Interface substitutions in a nanobody against Acinetobacter cytochrome b562

The target, cytochrome b562: MKKLIISLLISGAAILTQNTMAADLDTDMWALAKNYKAFHKSENTSDALKSLDAMKFAANDAKQSVPNKLKSLAKDDVQVVGYQAGLDALIAEIDKTATLVQANQLDQAKNEAKNLLTIRDENHKKFK

The starting nanobody (VHH): EVQLVESGGGLVQAGGSLRLSCVASGITFGDNFVAWYRQPPGNERDWVATIFISWPFYADSVKGRFTVSRDNAKNTLYLQMNSLEPEDTATYYCWDDDNKIWGQGTLVTVSS

Co-folded model of the target and the binder:
């Protein structure tokens, strides 16, 4: 994991904007897997939502990256757009799952979350 | 009660291939994080690959050459190793992260 670089210039006269480097794609995929497992093991609404929020953050961050296979392609290439659309489908399913958790339907949410595995597998097969 | 037993190691020439297996007993089919590590002679164990359900992860040194997979019906983890290099020489260990247990290892020797 690459360290964040933090500027120590704290003055009103000259401020260097820090760009937080997006996590690489492997880190985002690890975060998705770990938080999917944590969600499945959760026993209350608060922990379940925390895990889903972490998954959503990782999926959104992954949209800032592309797989190595696609890195040479333009941003509007059909394969790059398809990759990002697959992540959008994943995010939508995370939101659907979170709605069930917020409605206190944790068992139903865990069953709905099985669709996350399907979406992830379909995206993986297309872009790996 | 939980046991991991590796097999498939041996001597192979550089450029060759081997397939390792790790059979687990005492655990259910699952969503465990299961992994391969390797210990080169005189060195510490290094992570090689992990799989969660169908989601594989690889160390940079093996990407494109090694494939981790699992067969839940057989409760078995696999490591397909292609394009082997002498630097791949190590004892390969299976690891179940959920149960924190190691297998006993299988030796892979890659000769030039």
């Amino acid at each position: 994991m690459k360290k964040l670089i933090i500027s120590l210039l704290i003055s009103g006269a000259a401020i260097l904007t820090q760009n937080t480097m997006a996590a690489d794609l492997d880190t985002d995929m690890w975060a998705l897997a770990k938080n999917y497992k944590a969600f499945h093991k959760s026993e209350n609404t608060s922990d379940a939502l925390k895990s889903l929020d972490a998954m959503k953050f990782a999926a959104n961050d992954a949209k800032q990256s592309v797989p190595n296979k696609l890195k040479s392609l333009a941003k509007d290439d059909v394969q790059v757009v398809g990759y990002q659309a697959g992540l959008d489908a994943l995010i939508a399913e995370i939101d659907k799952t979170a709605t069930l958790v917020q409605a206190n339907q944790l068992d139903q949410a865990k069953n709905e979350a099985k669709n996350l595995l399907t979406i992830r597998d379909e995206n993986h097969k297309k872009f790996k | 009660e939980v046991q991991l037993v590796e097999s498939g190691g041996g001597l192979v020439q550089a450029g060759g291939s081997l397939r390792l297996s790790c059979v687990a007993s005492g655990i259910t089919f699952g969503d465990n994080f299961v992994a391969w590590y390797r210990q080169p002679p005189g060195n510490e164990r290094d992570w090689v690959a992990t799989i969660f359900i169908s989601w594989p992860f690889y160390a940079d040194s093996v990407k494109g050459r090694f494939t981790v997979s699992r067969d839940n019906a057989k409760n078995t983890l696999y490591l397909q190793m292609n394009s082997l290099e002498p630097e791949d020489t190590a004892t390969y260990y299976c690891w179940d992260d959920d149960n924190k247990i190691w297998g006993q290892g299988t030796l892979v020797t890659v000769s030039s």

The site is a helical surface running from target D26 to K37 and taking in L117, R120 and D121. Binder F33 in CDR1, W47 in the framework, and T50, F52, I53, W55 and F57 in CDR2 lie against it. Among the binder's polar residues, K63 and D98 form salt bridges with target D26 and K37 respectively, while S54 and the D31 backbone hydrogen-bond to target D121 and K37.

Numbering is sequential along each chain and follows no antibody scheme. Every structure and binding effect described here is computed, not measured. Each step is compared with the baseline, the best design up to that point.

1. F33->W/F57->N is flagged for a large predicted loss of affinity. In the baseline, F33 covers target W30, A33, K34 and K37, and F57 covers target M29, W30 and A33. The variant cannot be placed reliably. Tryptophan may crowd its site, while asparagine offers little nonpolar surface.

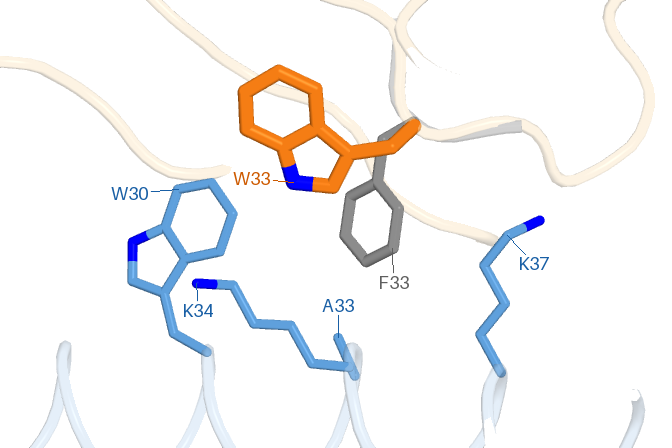
F33->W overlaid on the baseline pose, with the old side chain gray, the new one orange, and target W30, A33, K34 and K37 blue. Dashes in these pictures mark polar contacts in a single prediction; some don't hold up in repeat predictions, and the text doesn't count them.

2. I read F52->S/D98->L as a large loss for predicted binding. The substitutions remove both the ring lying against target A33, Y36 and K37 and the charge paired with that lysine. No dependable complex emerges, and either removal could be responsible.

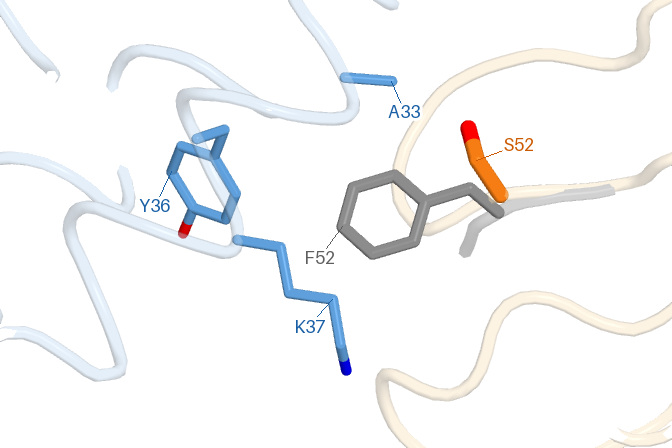
F52->S overlaid on the baseline pose, beside target A33, Y36 and K37.

3. With T50->M/F57->V, the binder is expected to grip the target far worse. Both original residues touch target W30, and the variant's position is uncertain. Methionine may be too long for the threonine's space, and valine too short to replace a ring.

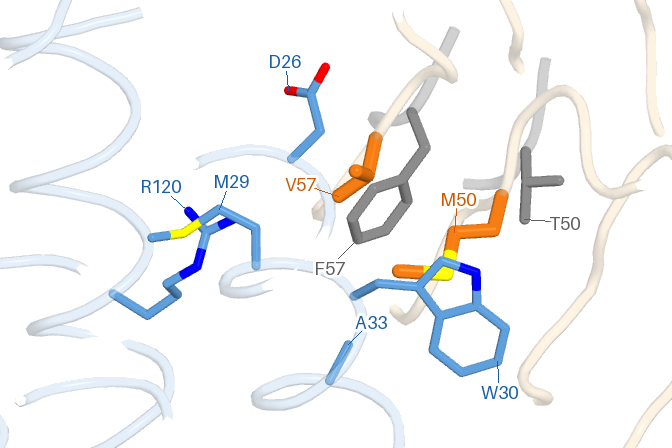
T50->M/F57->V with target D26, M29, W30, A33 and R120.

4. S54->I/F57->L gives a much weaker predicted binder. Isoleucine lacks the hydroxyl that bonds to target D121, and leucine, though hydrophobic, presents no flat face to target M29 and W30. Without a trustworthy pose, both explanations remain inferences.

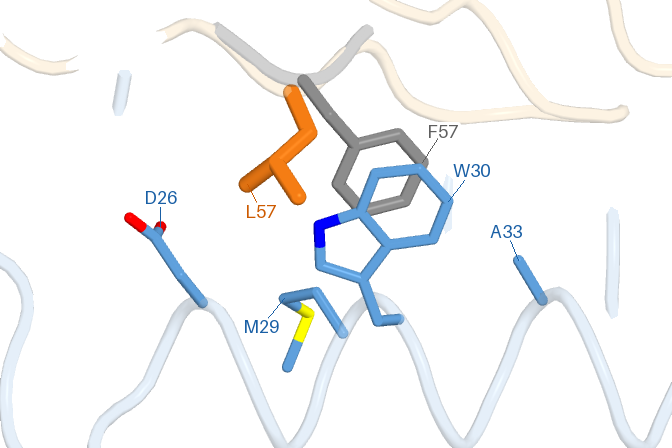
F57->L overlaid on the baseline pose, near target M29, W30 and A33.

5. The prediction for F52->L/W55->H signals a steep fall in affinity. Baseline W55 spans target L32, A33, L117 and R120, and F52 also meets target A33. The variant has no well-defined placement, perhaps because the smaller side chains leave this patch poorly covered.

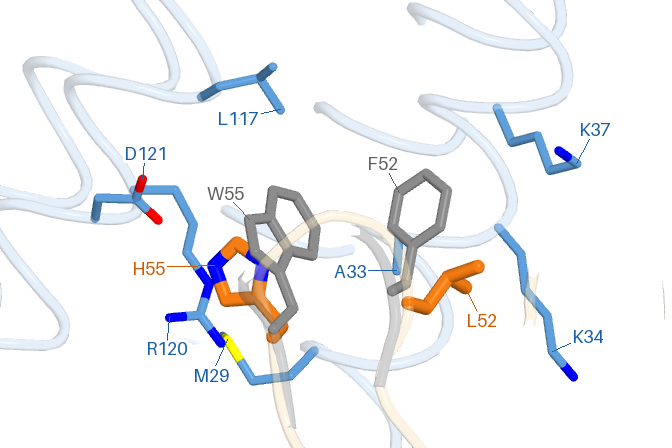
F52->L/W55->H overlaid on the baseline pose, near target A33, K37, L117 and R120.

6. As I see it, G30->D/D97->E is a gain for predicted binding. Binder position 30 makes no lasting contact before or after, while the longer E97 just grazes target I10 and S11. Binder N32 gains a hydrogen bond to target K37, suggesting an indirect effect on the loops that cannot be assigned to either substitution. Both enter the baseline.

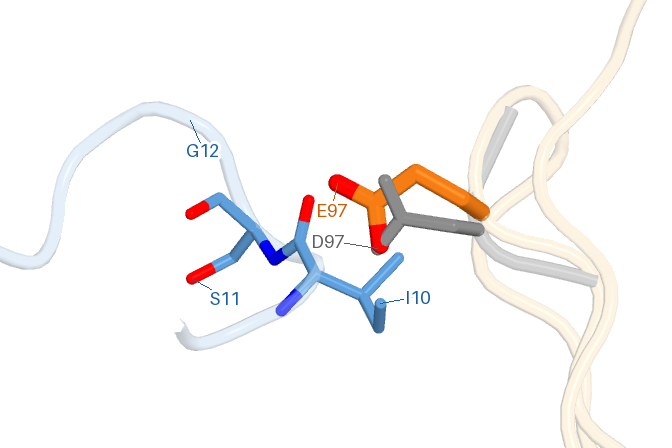
D97->E near target I10, S11 and G12, with the old binder overlaid on the new pose.

7. With D31->E/T50->S, the modelled hold on the target is far weaker. D31 only brushes target K37 and H40 in this baseline, while T50 rests on target W30. The threonine methyl group may matter, but the variant lacks a reliable pose, and these contacts hardly explain so large an effect.

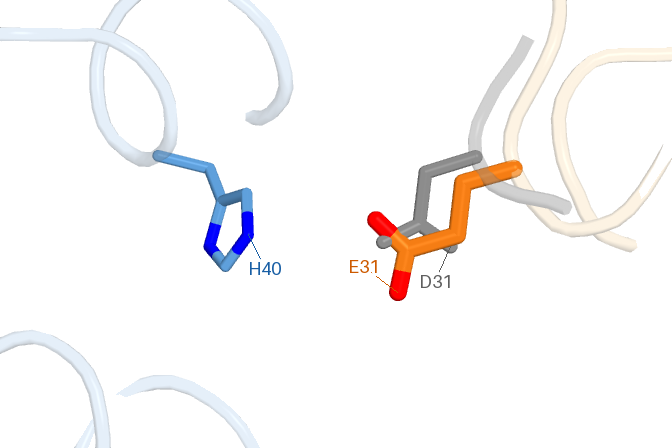
D31->E overlaid on the baseline pose, beside target H40.

8. T50->S/E97->R makes a far poorer binder in the prediction. Serine again removes a methyl group beside target W30, and arginine reverses a charge near target I10 and S11. The complex is unresolved. Recurrence casts suspicion on serine without isolating it.

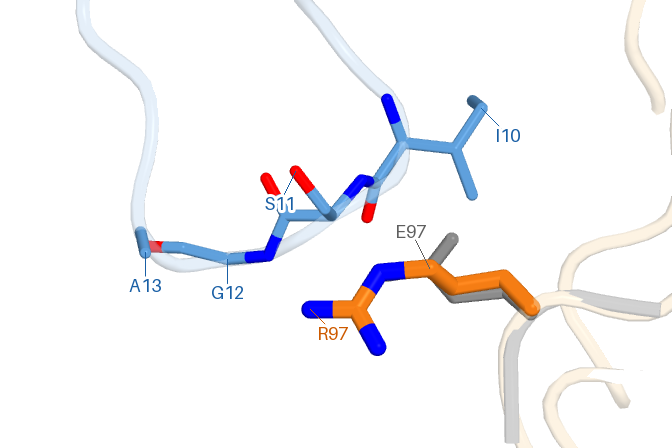
E97->R overlaid on the baseline pose, beside target I10, S11, G12 and A13.

9. I53->L/P56->T is flagged for a predicted affinity gain. L53 keeps the contact with target Y36 but leaves L117, and T56 gives up proline's contact with target H124. As the pose shifts, binder W55 reaches target Y36, and the binder's D31 backbone replaces N32 in bonding to target K37. A more flexible CDR2 may settle more favorably, although neither substitution is tested alone. Both are carried forward.

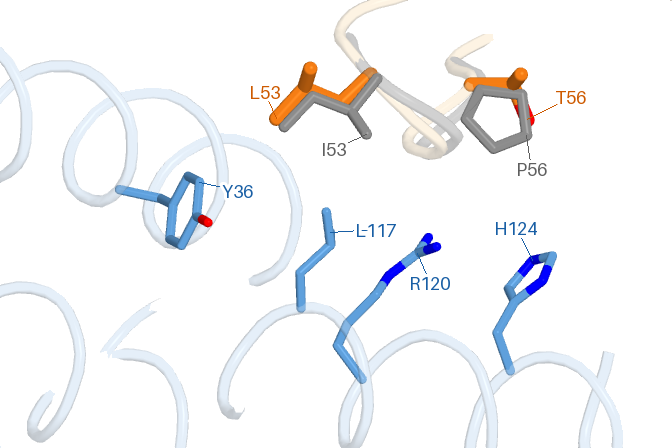
I53->L/P56->T with target Y36, L117, R120 and H124.

10. I take W55->L/F57->Y to be a major loss for computed binding. The binder sits differently, with L55 against target H40 and K114. Y57 lies on target K114, L117, T118 and D121, hydrogen-bonding to the last. These contacts apparently cannot replace the former aromatic packing around target A33.

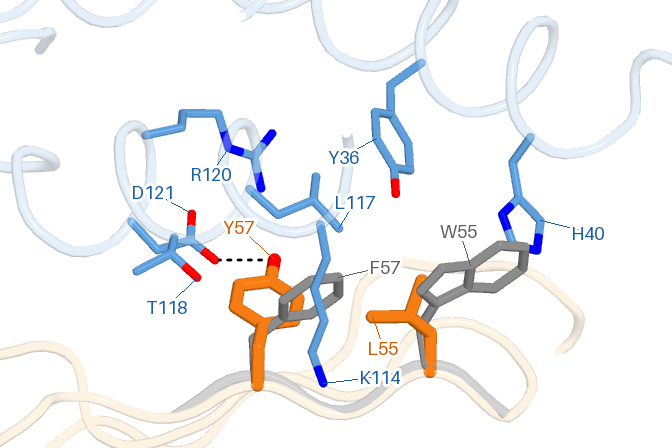
W55->L/F57->Y near target H40, K114, L117 and D121, with the old binder overlaid on the new pose.

11. With F33->E/F57->S, the binder is predicted to hold on much less well. The rings flanking target W30 and A33 give way to polar groups, and no credible arrangement results. Any attraction of glutamate to target K34 or K37 seems insufficient to compensate.

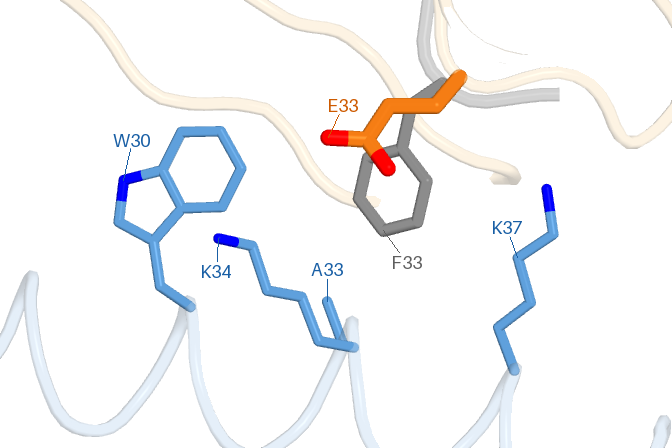
F33->E overlaid on the baseline pose, beside target W30, A33, K34 and K37.

12. F52->L/F57->P yields a far worse modelled binder. Aromatic contact is withdrawn from target Y36 and W30, and the binding geometry is left in doubt. Proline may also distort the backbone at the end of CDR2.

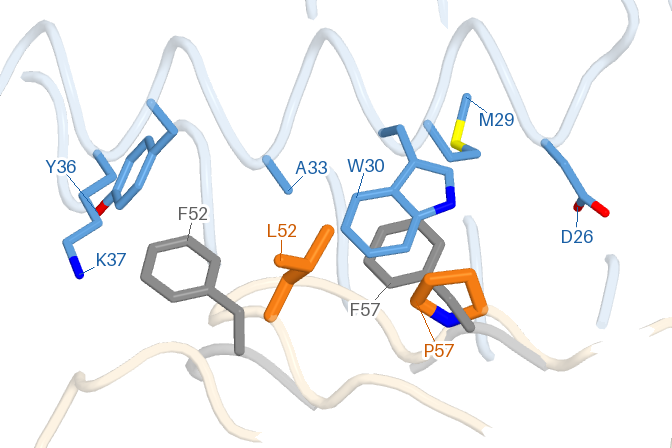
F52->L/F57->P overlaid on the baseline pose, near target M29, W30, A33, Y36 and K37.

13. For F52->D/W55->N, the computation points to a severe affinity loss. The original rings both cover target A33 and Y36, and their replacement leaves no convincing pose. Small polar groups are probably costly to bury here, even with target K37 near the aspartate.

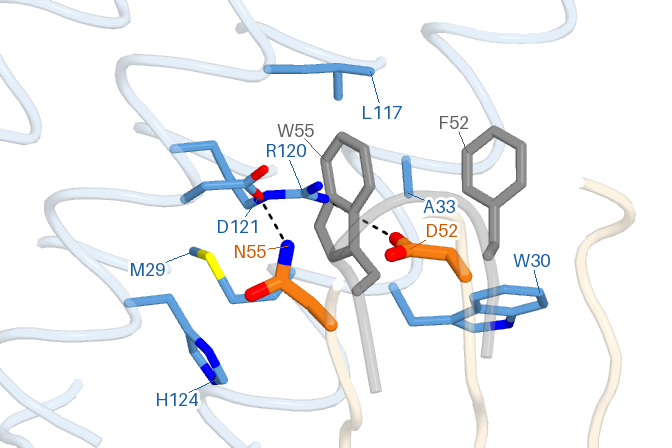
F52->D/W55->N with target M29, W30, A33, L117 and R120.

14. In my reading, T50->A/L53->N is a large setback for predicted binding. Alanine shortens the side chain meeting target W30, and asparagine puts an amide where leucine meets target Y36. Reduced nonpolar contact is a plausible cause, though the variant cannot be positioned with confidence.

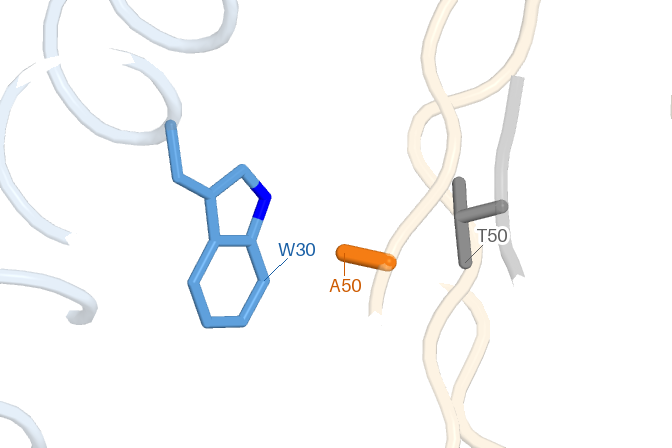
T50->A beside target W30.

15. With S54->D/F57->L, the expected grip weakens sharply. Baseline S54 hydrogen-bonds to target R120 and D121, so aspartate might suit the first yet repel the second. Leucine again removes the ring beside target W30, and no firm pose distinguishes these effects.

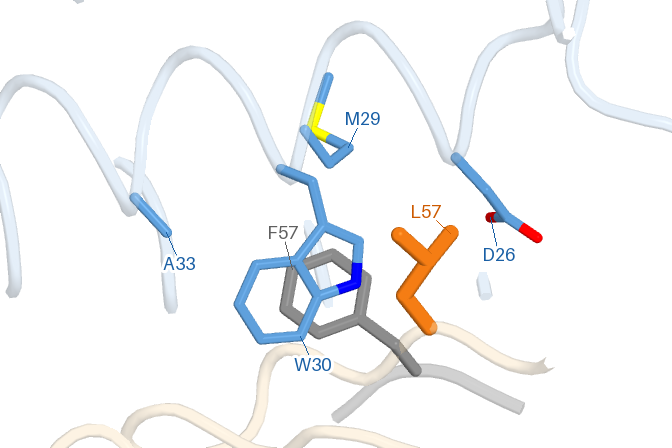
F57->L with target D26, M29, W30 and A33.

16. T50->Y/S54->N produces a much worse binder by computation. Tyrosine may be too bulky against target W30, and asparagine may miss serine's bonding geometry with target R120 and D121. Where the variant sits is unclear.

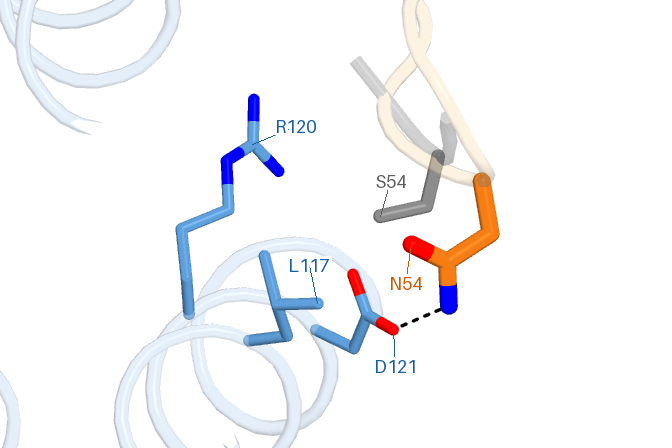
S54->N with target L117, R120 and D121.

17. F33->L/T50->Y is flagged for a large drop in predicted affinity. Both positions adjoin target W30 in the baseline, and the variant finds no secure orientation. A ring added at one position apparently does not make up for a ring removed at the other.

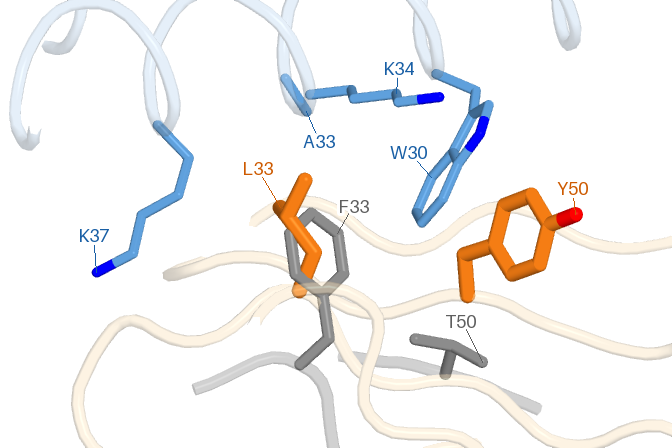
F33->L/T50->Y with target W30, A33, K34 and K37.

18. I regard F52->Y/F57->I as a heavy loss for modelled binding. In a shifted pose, Y52 retains target A33 and K37 but loses Y36, while I57 keeps target W30 and trades M29 and A33 for D26. Binder W47 also leaves target W30, suggesting that the hydrophobic center loosens as a whole.

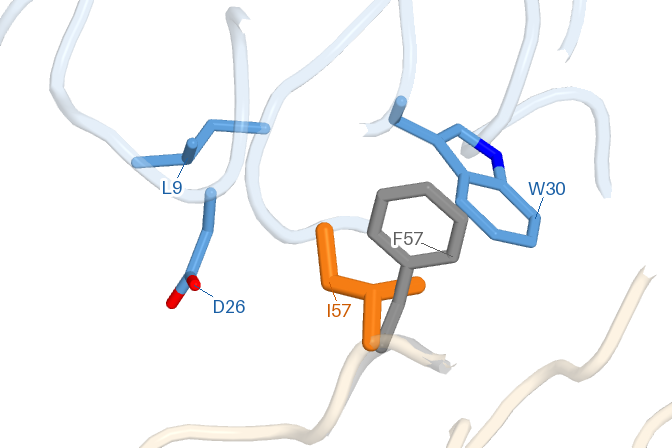
F57->I near target L9, D26 and W30, with the old binder overlaid on the new pose.

19. With F52->L/W55->H, the pair from step 5 applied to the current baseline, the predicted grip is again far worse. Both original rings now touch target Y36 as well as A33. The variant has no reliable placement, consistent with a need for broad aromatic surfaces here.

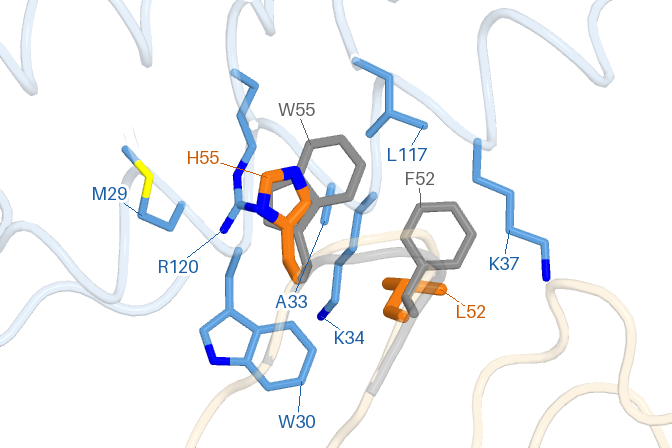
F52->L/W55->H overlaid on the baseline pose, near target A33, K37, L117 and R120.

The best design carries G30->D/I53->L/P56->T/D97->E. It is predicted to bind far better than the starting nanobody, with moderate confidence in its modelled interface.

Its sequence: EVQLVESGGGLVQAGGSLRLSCVASGITFDDNFVAWYRQPPGNERDWVATIFLSWTFYADSVKGRFTVSRDNAKNTLYLQMNSLEPEDTATYYCWDEDNKIWGQGTLVTVSS

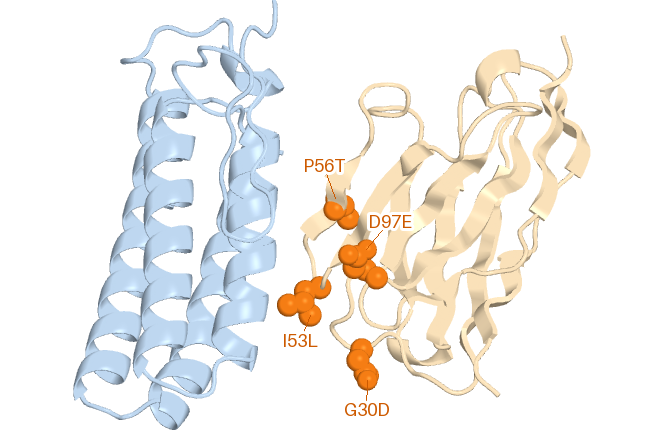
The whole final complex, with the target pale blue, the binder pale orange and the substituted side chains as orange spheres.

The predictions favor a binder that covers target W30, A33 and Y36 and their neighbors with aromatic side chains: phenylalanine at binder positions 33, 52 and 57 and tryptophan at 55, supported by W47, a compact T50 and a nonpolar L53. Around this center, the favored design keeps a small hydroxyl at S54 for target R120 and D121, a positive K63 for target D26, and a negative D98 and the D31 backbone for target K37. Binder D60 lies close to the like-charged target D26, a possible liability that remains untested.

The predicted gains come from the margins, with acidic residues at binder positions 30 and 97 and with L53 alongside T56. The predictions discourage replacing the central rings, even with other aromatics, or resizing T50 and S54. Because the substitutions all come in pairs, these preferences are firmer for the interface as a whole than for any single position.